Side-chain replacements in a minibinder for 3-hydroxyacyl-CoA dehydrogenase

The starting design is a 68-residue helical minibinder that lays its second and third helices against a helix of the target, a 3-hydroxyacyl-CoA dehydrogenase from Actinomycetota. All structures and outcomes here come from prediction rather than measurement.

Target sequence, possibly a single domain of the enzyme: MRKPDLQIDSSIHSRGYENQRHLDFGPELPRTEPLRRPQVFIAAIATAVNEVISGVRSVDQLHGVLDEHVYESLKRRAISRAQYRLANNKRPQVQPTDVVRVRFQYPAEGVIESVVVLSTGRRSKAVAIRLEGVHNVWRATNIGFI

Starting design: MFEYLEDALEKLKKYPSSVRKKLLKKIPKIFKIQEKIYKKNKGKETFSDFDLNLYDHIIDEIDAIDDQ

The two are predicted to dock like this:
Amino acid sequence: MRKPDLQIDSSIHSRGYENQRHLDFGPELPRTEPLRRPQVFIAAIATAVNEVISGVRSVDQLHGVLDEHVYESLKRRAISRAQYRLANNKRPQVQPTDVVRVRFQYPAEGVIESVVVLSTGRRSKAVAIRLEGVHNVWRATNIGFI
Amino acid sequence: MFEYLEDALEKLKKYPSSVRKKLLKKIPKIFKIQEKIYKKNKGKETFSDFDLNLYDHIIDEIDAIDDQ
Repeated sequence: MRKPDLQIDSSIHSRGYENQRHLDFGPELPRTEPLRRPQVFIAAIATAVNEVISGVRSVDQLHGVLDEHVYESLKRRAISRAQYRLANNKRPQVQPTDVVRVRFQYPAEGVIESVVVLSTGRRSKAVAIRLEGVHNVWRATNIGFI
Repeated sequence: MFEYLEDALEKLKKYPSSVRKKLLKKIPKIFKIQEKIYKKNKGKETFSDFDLNLYDHIIDEIDAIDDQ
């Protein structure tokens, strides 16, 4: 699959030559190489996040693929849920999930917006993930559950 | 305001009476436990986190009852 068409045409860049203010009128420059297999990366994040929430995966394992704000929010949630399980004399349990659908789009260069559907066979949940490529690293900058 | 908790309670209305009754009996204890955790984590856990955690626990209990 090809990257979304970036509207980089010569007219946008050419106008910079004749304008004494060489302001960037064109599209943003790429900051990170495209993911080779976006659907695999997206599915892995959704699965791992669900495992963190279930208590069977350490949130620290996701630090490198989550923006700091998302990481801290997920960490707070994982800590509170672990405390809740302890208060109820329960252990972490994962209900096995299958990734049944991954959809994604490039609304802009360096941005992926996606939805992952996870299924337990009885229920499905949707995880919305926004990824941004910055400084040659792709990270989730927003994760929502539906 | 408890927006997430209210959403969970609204979802519960769509379940059979037997499921609703079982879960309604559990909600006070769920709330009490999560409230104690919220107070212990003052400064770390926001009210929105507290509300969302209540939602999550209610959904988890619905799933547990449905597996029976």

On the binder's second helix, I30, I33 and I37 gather around target Y84, while Q34 and N41 hydrogen bond to target S80 and Q83 respectively. Binder E45, in the following loop, also reaches target S80. The third helix presents a row of acidic side chains to the target's R76, R77, R81, K90, R122 and R123. Each mutant makes one replacement in the running best, which at first is the starting design.

With I to M at position 37, predicted affinity for the target is far lower than that of the running best. Binder I37 rests against target Q83 and Y84, and the mutant has no reliable placement on the target. Methionine is also hydrophobic, but longer and more flexible, so the site may depend on the compact shape of isoleucine.

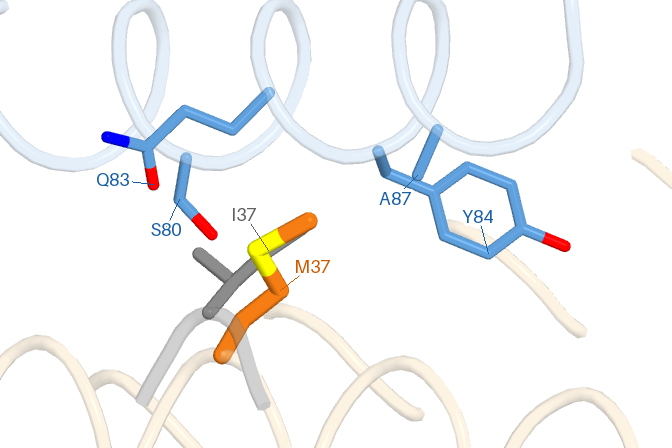
I to M at position 37, with the old side chain in gray, the new one in orange and target S80, Q83, Y84 and A87 in blue. In every panel, a dashed line is a polar contact in that particular model; a bond that most other predictions lack is treated as absent in the text.

For N to S at position 41, affinity is estimated to be far below that of the running best. Binder N41 hydrogen bonds to target Q83, whereas serine, probably too short to reach, makes no lasting contact. The hydrogen bond from binder E45 to target S80 and the salt bridge from binder D56 to target R81 also disappear, although some new packing forms.

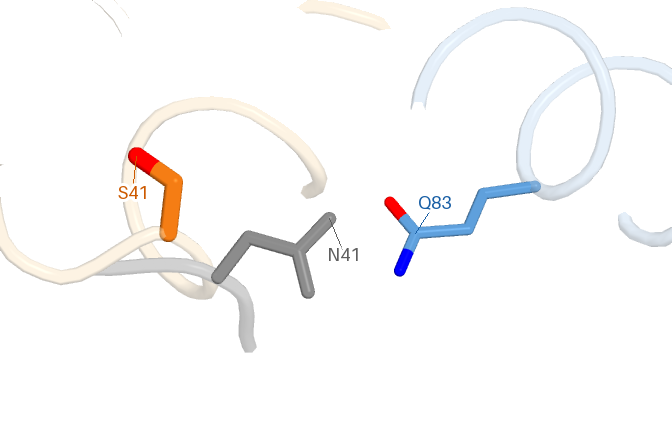
N to S at position 41, beside target Q83.

Our calculations indicate that I to Y at position 33 strongly disfavors complex formation. Binder I33 lies against target Y84; tyrosine brings a ring tipped with a hydroxyl, and no dependable bound arrangement emerges. Burying that hydroxyl without a partner could be costly, but there are no new contacts to check the idea against.

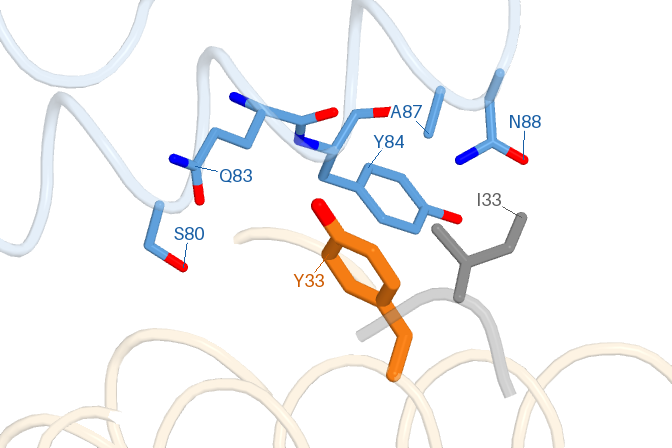
I to Y at position 33, with target Q83, Y84, A87 and N88.

Replacing D with W at position 56 lowers predicted affinity relative to the running best. Binder D56, on the third helix, forms salt bridges with target R77 and R81. Tryptophan gives these up and leans on target F145, while binder H57 gains packing against target R81. The added nonpolar contact apparently does not repay the loss of a negative charge between the arginines.

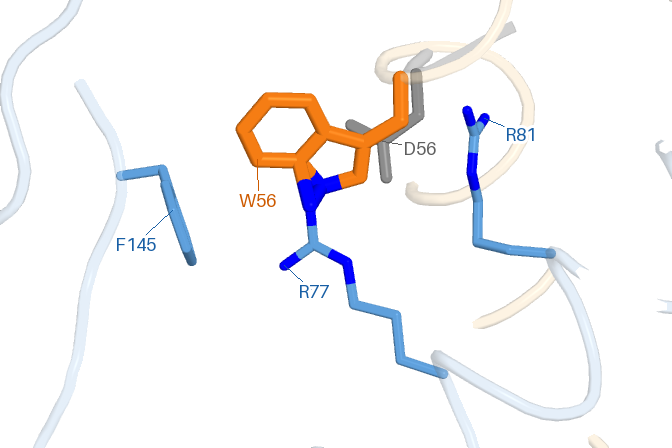
D to W at position 56, with target R77, R81 and F145.

The mutant with D to Y at position 60 is estimated to bind less tightly than the running best. One turn further along the third helix, binder D60 forms a salt bridge with target R81. Tyrosine instead packs against target R81 and Y84, and binder Q34 and E45 lose their hydrogen bonds to target S80. This suggests that charge pairing is worth more here than extra contact surface.

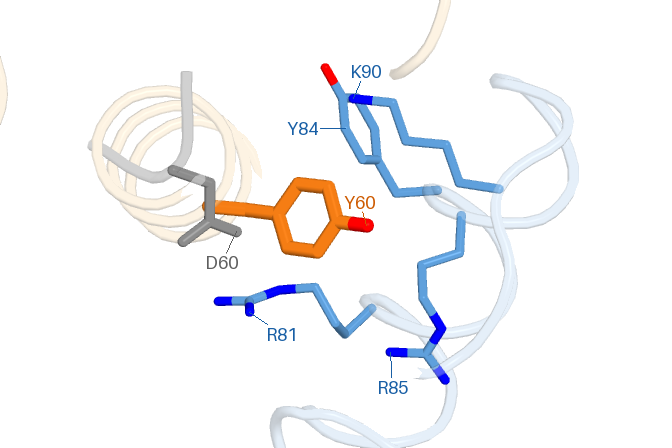
D to Y at position 60, with target R81, Y84, R85 and K90.

By our calculations, D to E at position 49 favors complex formation. Binder D49, near the start of the third helix, has a salt bridge to target R76. Glutamate keeps it and adds a hydrogen bond to target S73, plausibly because its extra methylene carries the same charge further. Hydrogen bonds also appear from the backbone of binder K44 to target R76 and from binder N53 to target R77. This mutant becomes the running best, and E49 is carried forward.

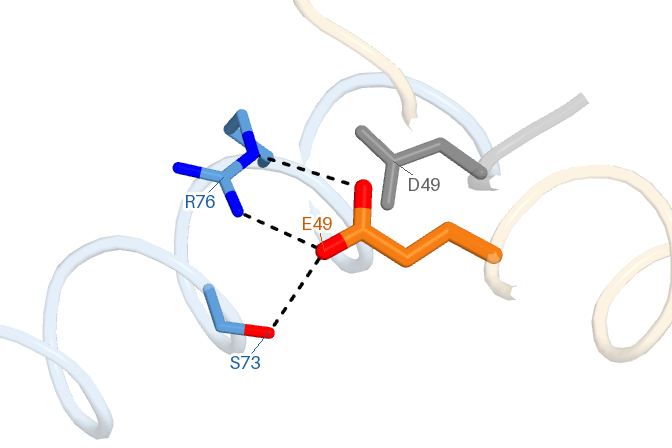
D to E at position 49, with target S73 and R76.

With N to Q at position 53, predicted affinity falls below that of the running best. Binder N53, on the third helix, hydrogen bonds to target R77 and S80, but glutamine engages only S80. The salt bridge from binder D67 to target R122 is among the losses elsewhere. The amide chemistry is unchanged, so the longer side chain probably positions it less well.

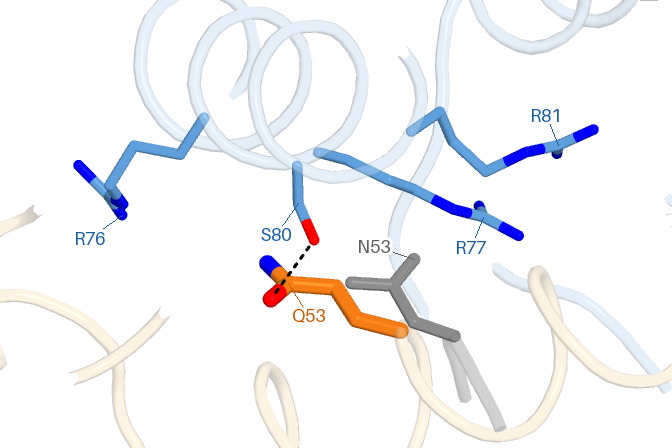
N to Q at position 53, with target R76, R77, S80 and R81.

For L to D at position 52, estimated affinity is far lower than that of the running best. From the third helix, binder L52 packs against target R77 and F145, while aspartate only grazes R77. An acid beside an arginine might seem attractive, but no salt bridge forms. Arginine also has a hydrocarbon stem, which together with the phenylalanine ring likely makes a surface better suited to leucine.

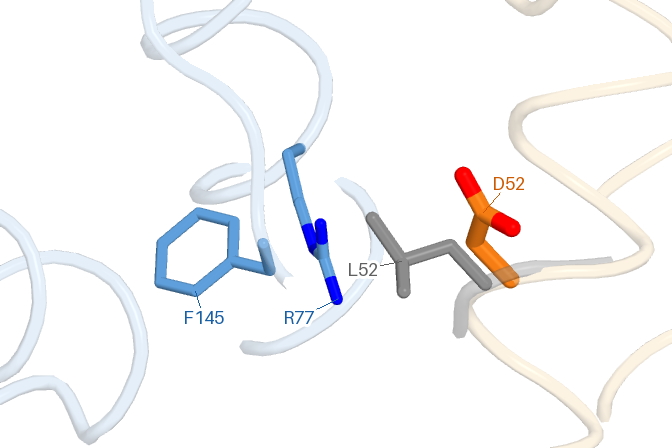
L to D at position 52, with target R77 and F145.

Our calculations indicate that I to L at position 37 weighs heavily against complex formation. Binder I37 now touches target S80, Q83 and Y84, and with leucine the binder cannot be placed with confidence. The side chains are isomers that branch at different carbons. Taken with the methionine result, this points to a need for isoleucine's particular shape, branched close to the backbone.

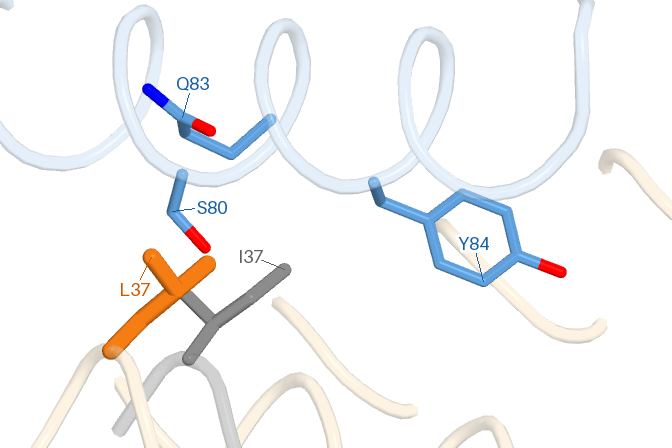
I to L at position 37, with target S80, Q83 and Y84.

Replacing D with T at position 60 leaves predicted affinity far below that of the running best. The salt bridge to target R81 becomes a hydrogen bond from a neutral hydroxyl, and binder D56 loses its own salt bridge to the same arginine. As with tyrosine, removing the negative charge seems costly even when contact with target R81 survives.

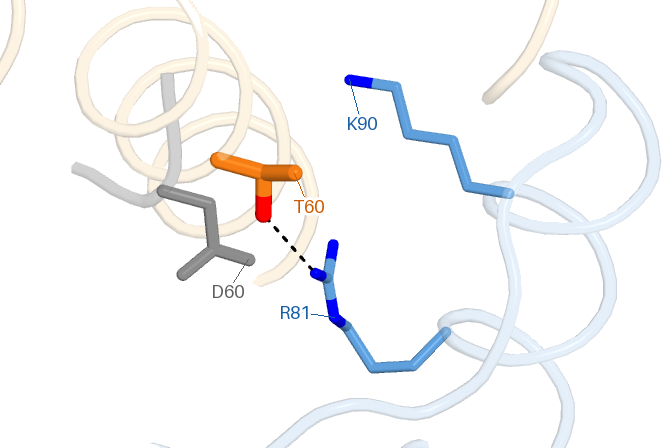
D to T at position 60, with target R81 and K90.

The mutant with E to R at position 45 is estimated to bind much more weakly than the running best. Binder E45 hydrogen bonds to target S80 from the loop, and the arginine version yields no trustworthy complex. Reversing the charge near target R76, on an already basic surface, may introduce repulsion.

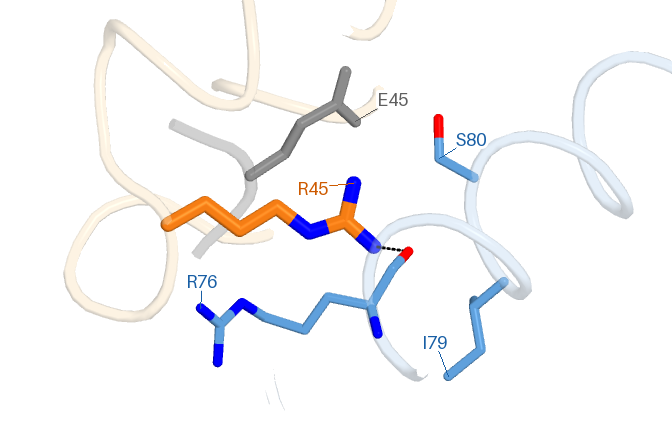
E to R at position 45, with target R76, I79 and S80.

In our calculations, K to G at position 29 strongly disfavors complex formation. Binder K29 only brushes target N88, yet the mutant's position on the target is uncertain, so the contacts do not explain the result. Glycine tends to destabilize helices, and it may loosen the second helix just before binder I30 and I33.

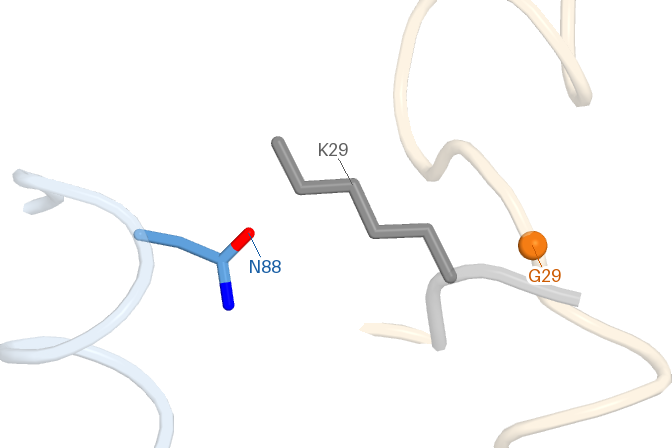
K to G at position 29 near target N88, with the mutant laid onto the pose of the running best.

With A to D at position 64, predicted affinity is higher than that of the running best. Binder A64, late in the third helix, has no consistent target contact, while aspartate forms a salt bridge with target K90. That extension of the acidic row is the likely benefit. Elsewhere, binder Y4 gains a hydrogen bond to the backbone of target F145 and binder H57 gains one to target R81, while binder K44, E45 and N53 lose hydrogen bonds. The running best now carries E49 and D64.

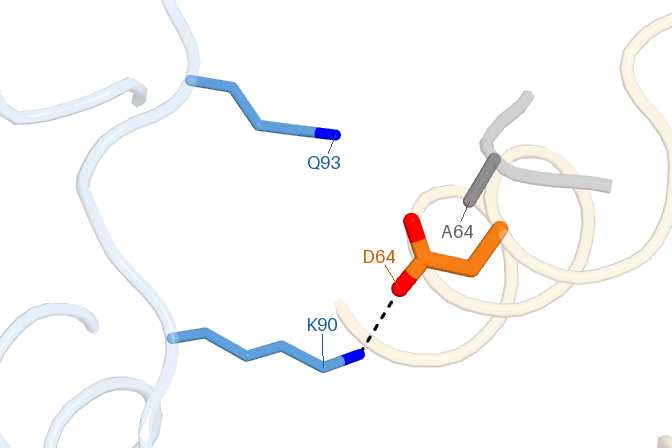
A to D at position 64, with target K90 and Q93.

For D to E at position 60, affinity is estimated to be lower than that of the running best. Glutamate keeps the salt bridge to target R81 and adds one to target R85. However, binder Y4 and L52 lose contacts with target F145, binder E49 loses its hydrogen bond to target S73, and binder K26 comes close to the like charge of target K90. The longer acid may gain locally at the expense of the wider fit.

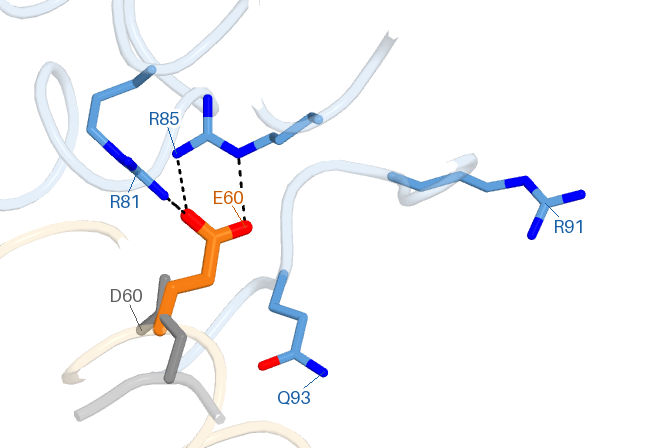
D to E at position 60, with target R81, R85, R91 and Q93.

Our calculations indicate that H to V at position 57 makes complex formation much less favorable. Binder H57, midway along the third helix, both packs against target Y84 and hydrogen bonds to target R81. Valine retains only the packing, and the bond from binder N41 to target Q83 is among other losses. A small nonpolar side chain seems to do only part of histidine's job.

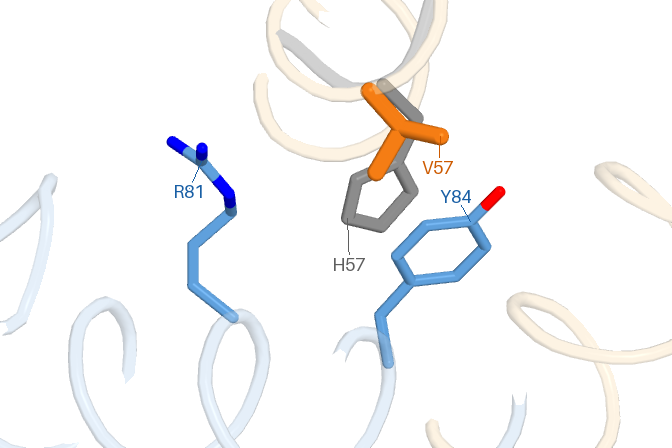
H to V at position 57, with target R81 and Y84.

Replacing H with L at position 57 gives far lower predicted affinity than the running best. Leucine reaches both target R81 and Y84, but cannot hydrogen bond to the arginine. As with valine, binder Y4 loses its bond to the backbone of target F145. Since greater reach is not enough, histidine's polarity or flat ring is probably what matters.

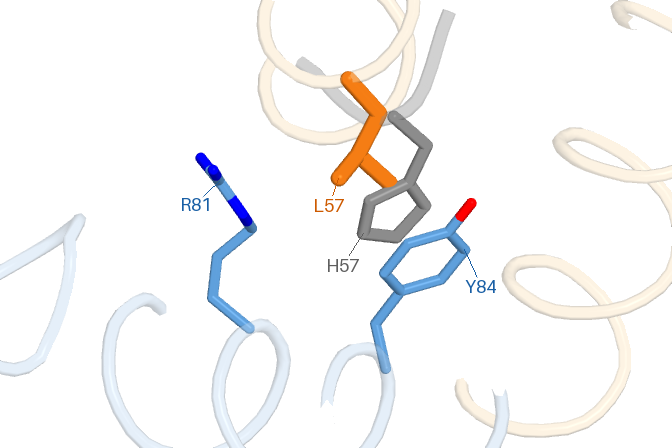
H to L at position 57, with target R81 and Y84.

The mutant with I to F at position 33 is estimated to bind much more tightly than the running best. Where isoleucine meets only target Y84, phenylalanine spreads across target Q83, Y84 and A87. This broader packing appears to outweigh the lost contacts of binder I37 with target Y84 and binder N41 with target Q83. The contrast with tyrosine suggests that the site takes a ring but not its hydroxyl, although tyrosine was tried without E49 and D64. F33 joins those replacements in the running best.

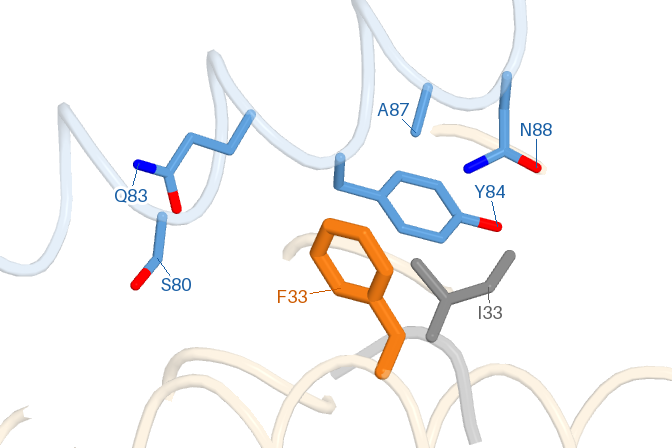
I to F at position 33, with target Q83, Y84, A87 and N88.

By our calculations, F to K at position 33 strongly disfavors complex formation. Lysine still touches target Y84 and hydrogen bonds to target N88, but gives up target Q83 and A87, and the binder shifts on the target. A slender, charged chain is presumably a poor substitute for a broad nonpolar face.

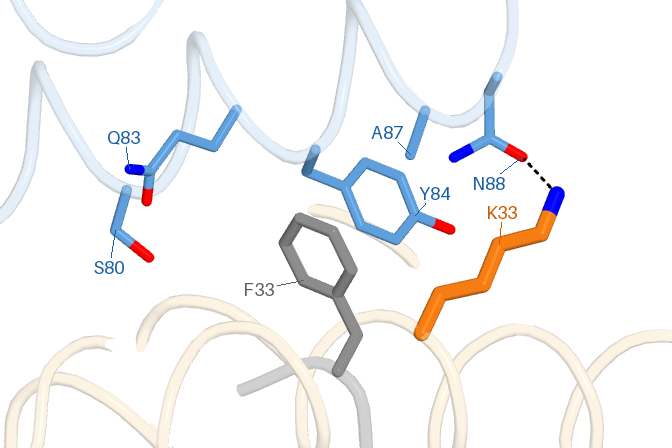
F to K at position 33, with target Q83, Y84, A87 and N88.

With E to F at position 61, predicted affinity drops far below that of the running best. Binder E61, on the third helix, hydrogen bonds to target Y84 and forms a salt bridge with target K90. Phenylalanine can do neither, which may be why the mutant finds no convincing bound position.

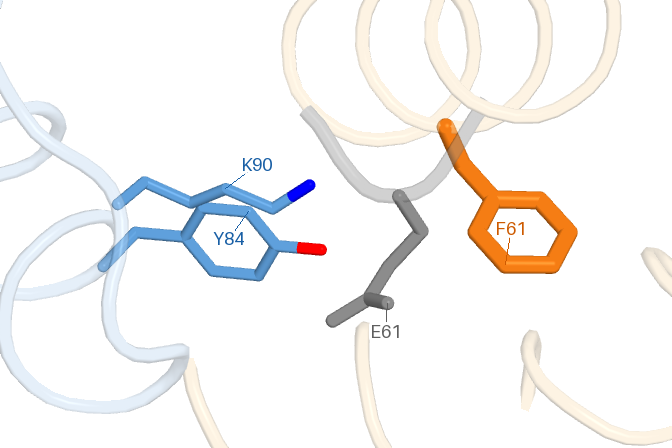
E to F at position 61, with target Y84 and K90.

The overall best design combines D to E at position 49, A to D at position 64 and I to F at position 33. Its interface is modelled with confidence, and its predicted affinity is far higher than that of the starting design.

Final design: MFEYLEDALEKLKKYPSSVRKKLLKKIPKIFKFQEKIYKKNKGKETFSEFDLNLYDHIIDEIDDIDDQ

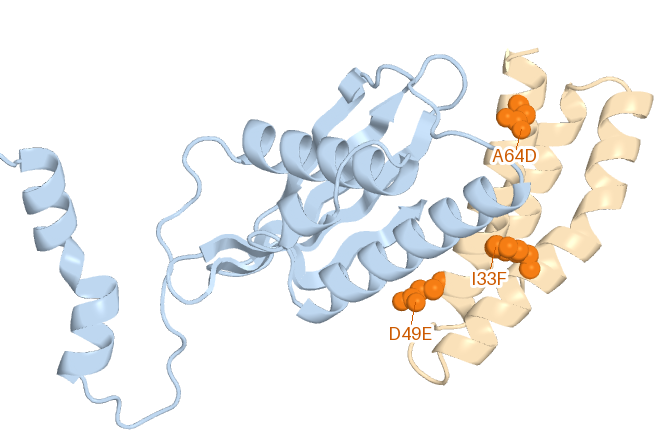
The whole final complex, with the target in pale blue, the binder in pale orange and the side chains that differ from the start as orange spheres.

The predictions favor a binder that covers the target's Q83, Y84 and A87 with closely fitting nonpolar side chains. On the binder's second helix, that means phenylalanine at 33 and isoleucine at 37, alongside I30. On the third helix, they favor leucine at 52 against target R77 and F145, and histidine at 57 beside target Y84. Asparagine is preferred to the alternatives tried at binder positions 41 and 53, although neither is a steady contact in the final complex.

For the target's basic surface, the predictions favor acids of suitable length along the binder's third helix: glutamate at 49 for target S73 and R76, aspartate at 56 and 60 for target R77, R81 and R85, and glutamate at 61 with aspartate at 64 for target K90. Binder D63 and D67, which no mutant tests, continue the row to target R122 and R123. The changes to avoid, by these predictions, are trading the acids at 56, 60 or 61 for neutral side chains, lengthening 53 or 60, reshaping 37, and placing a polar tip at 33, an acid at 52, an aliphatic side chain at 57, arginine at 45 or glycine at 29.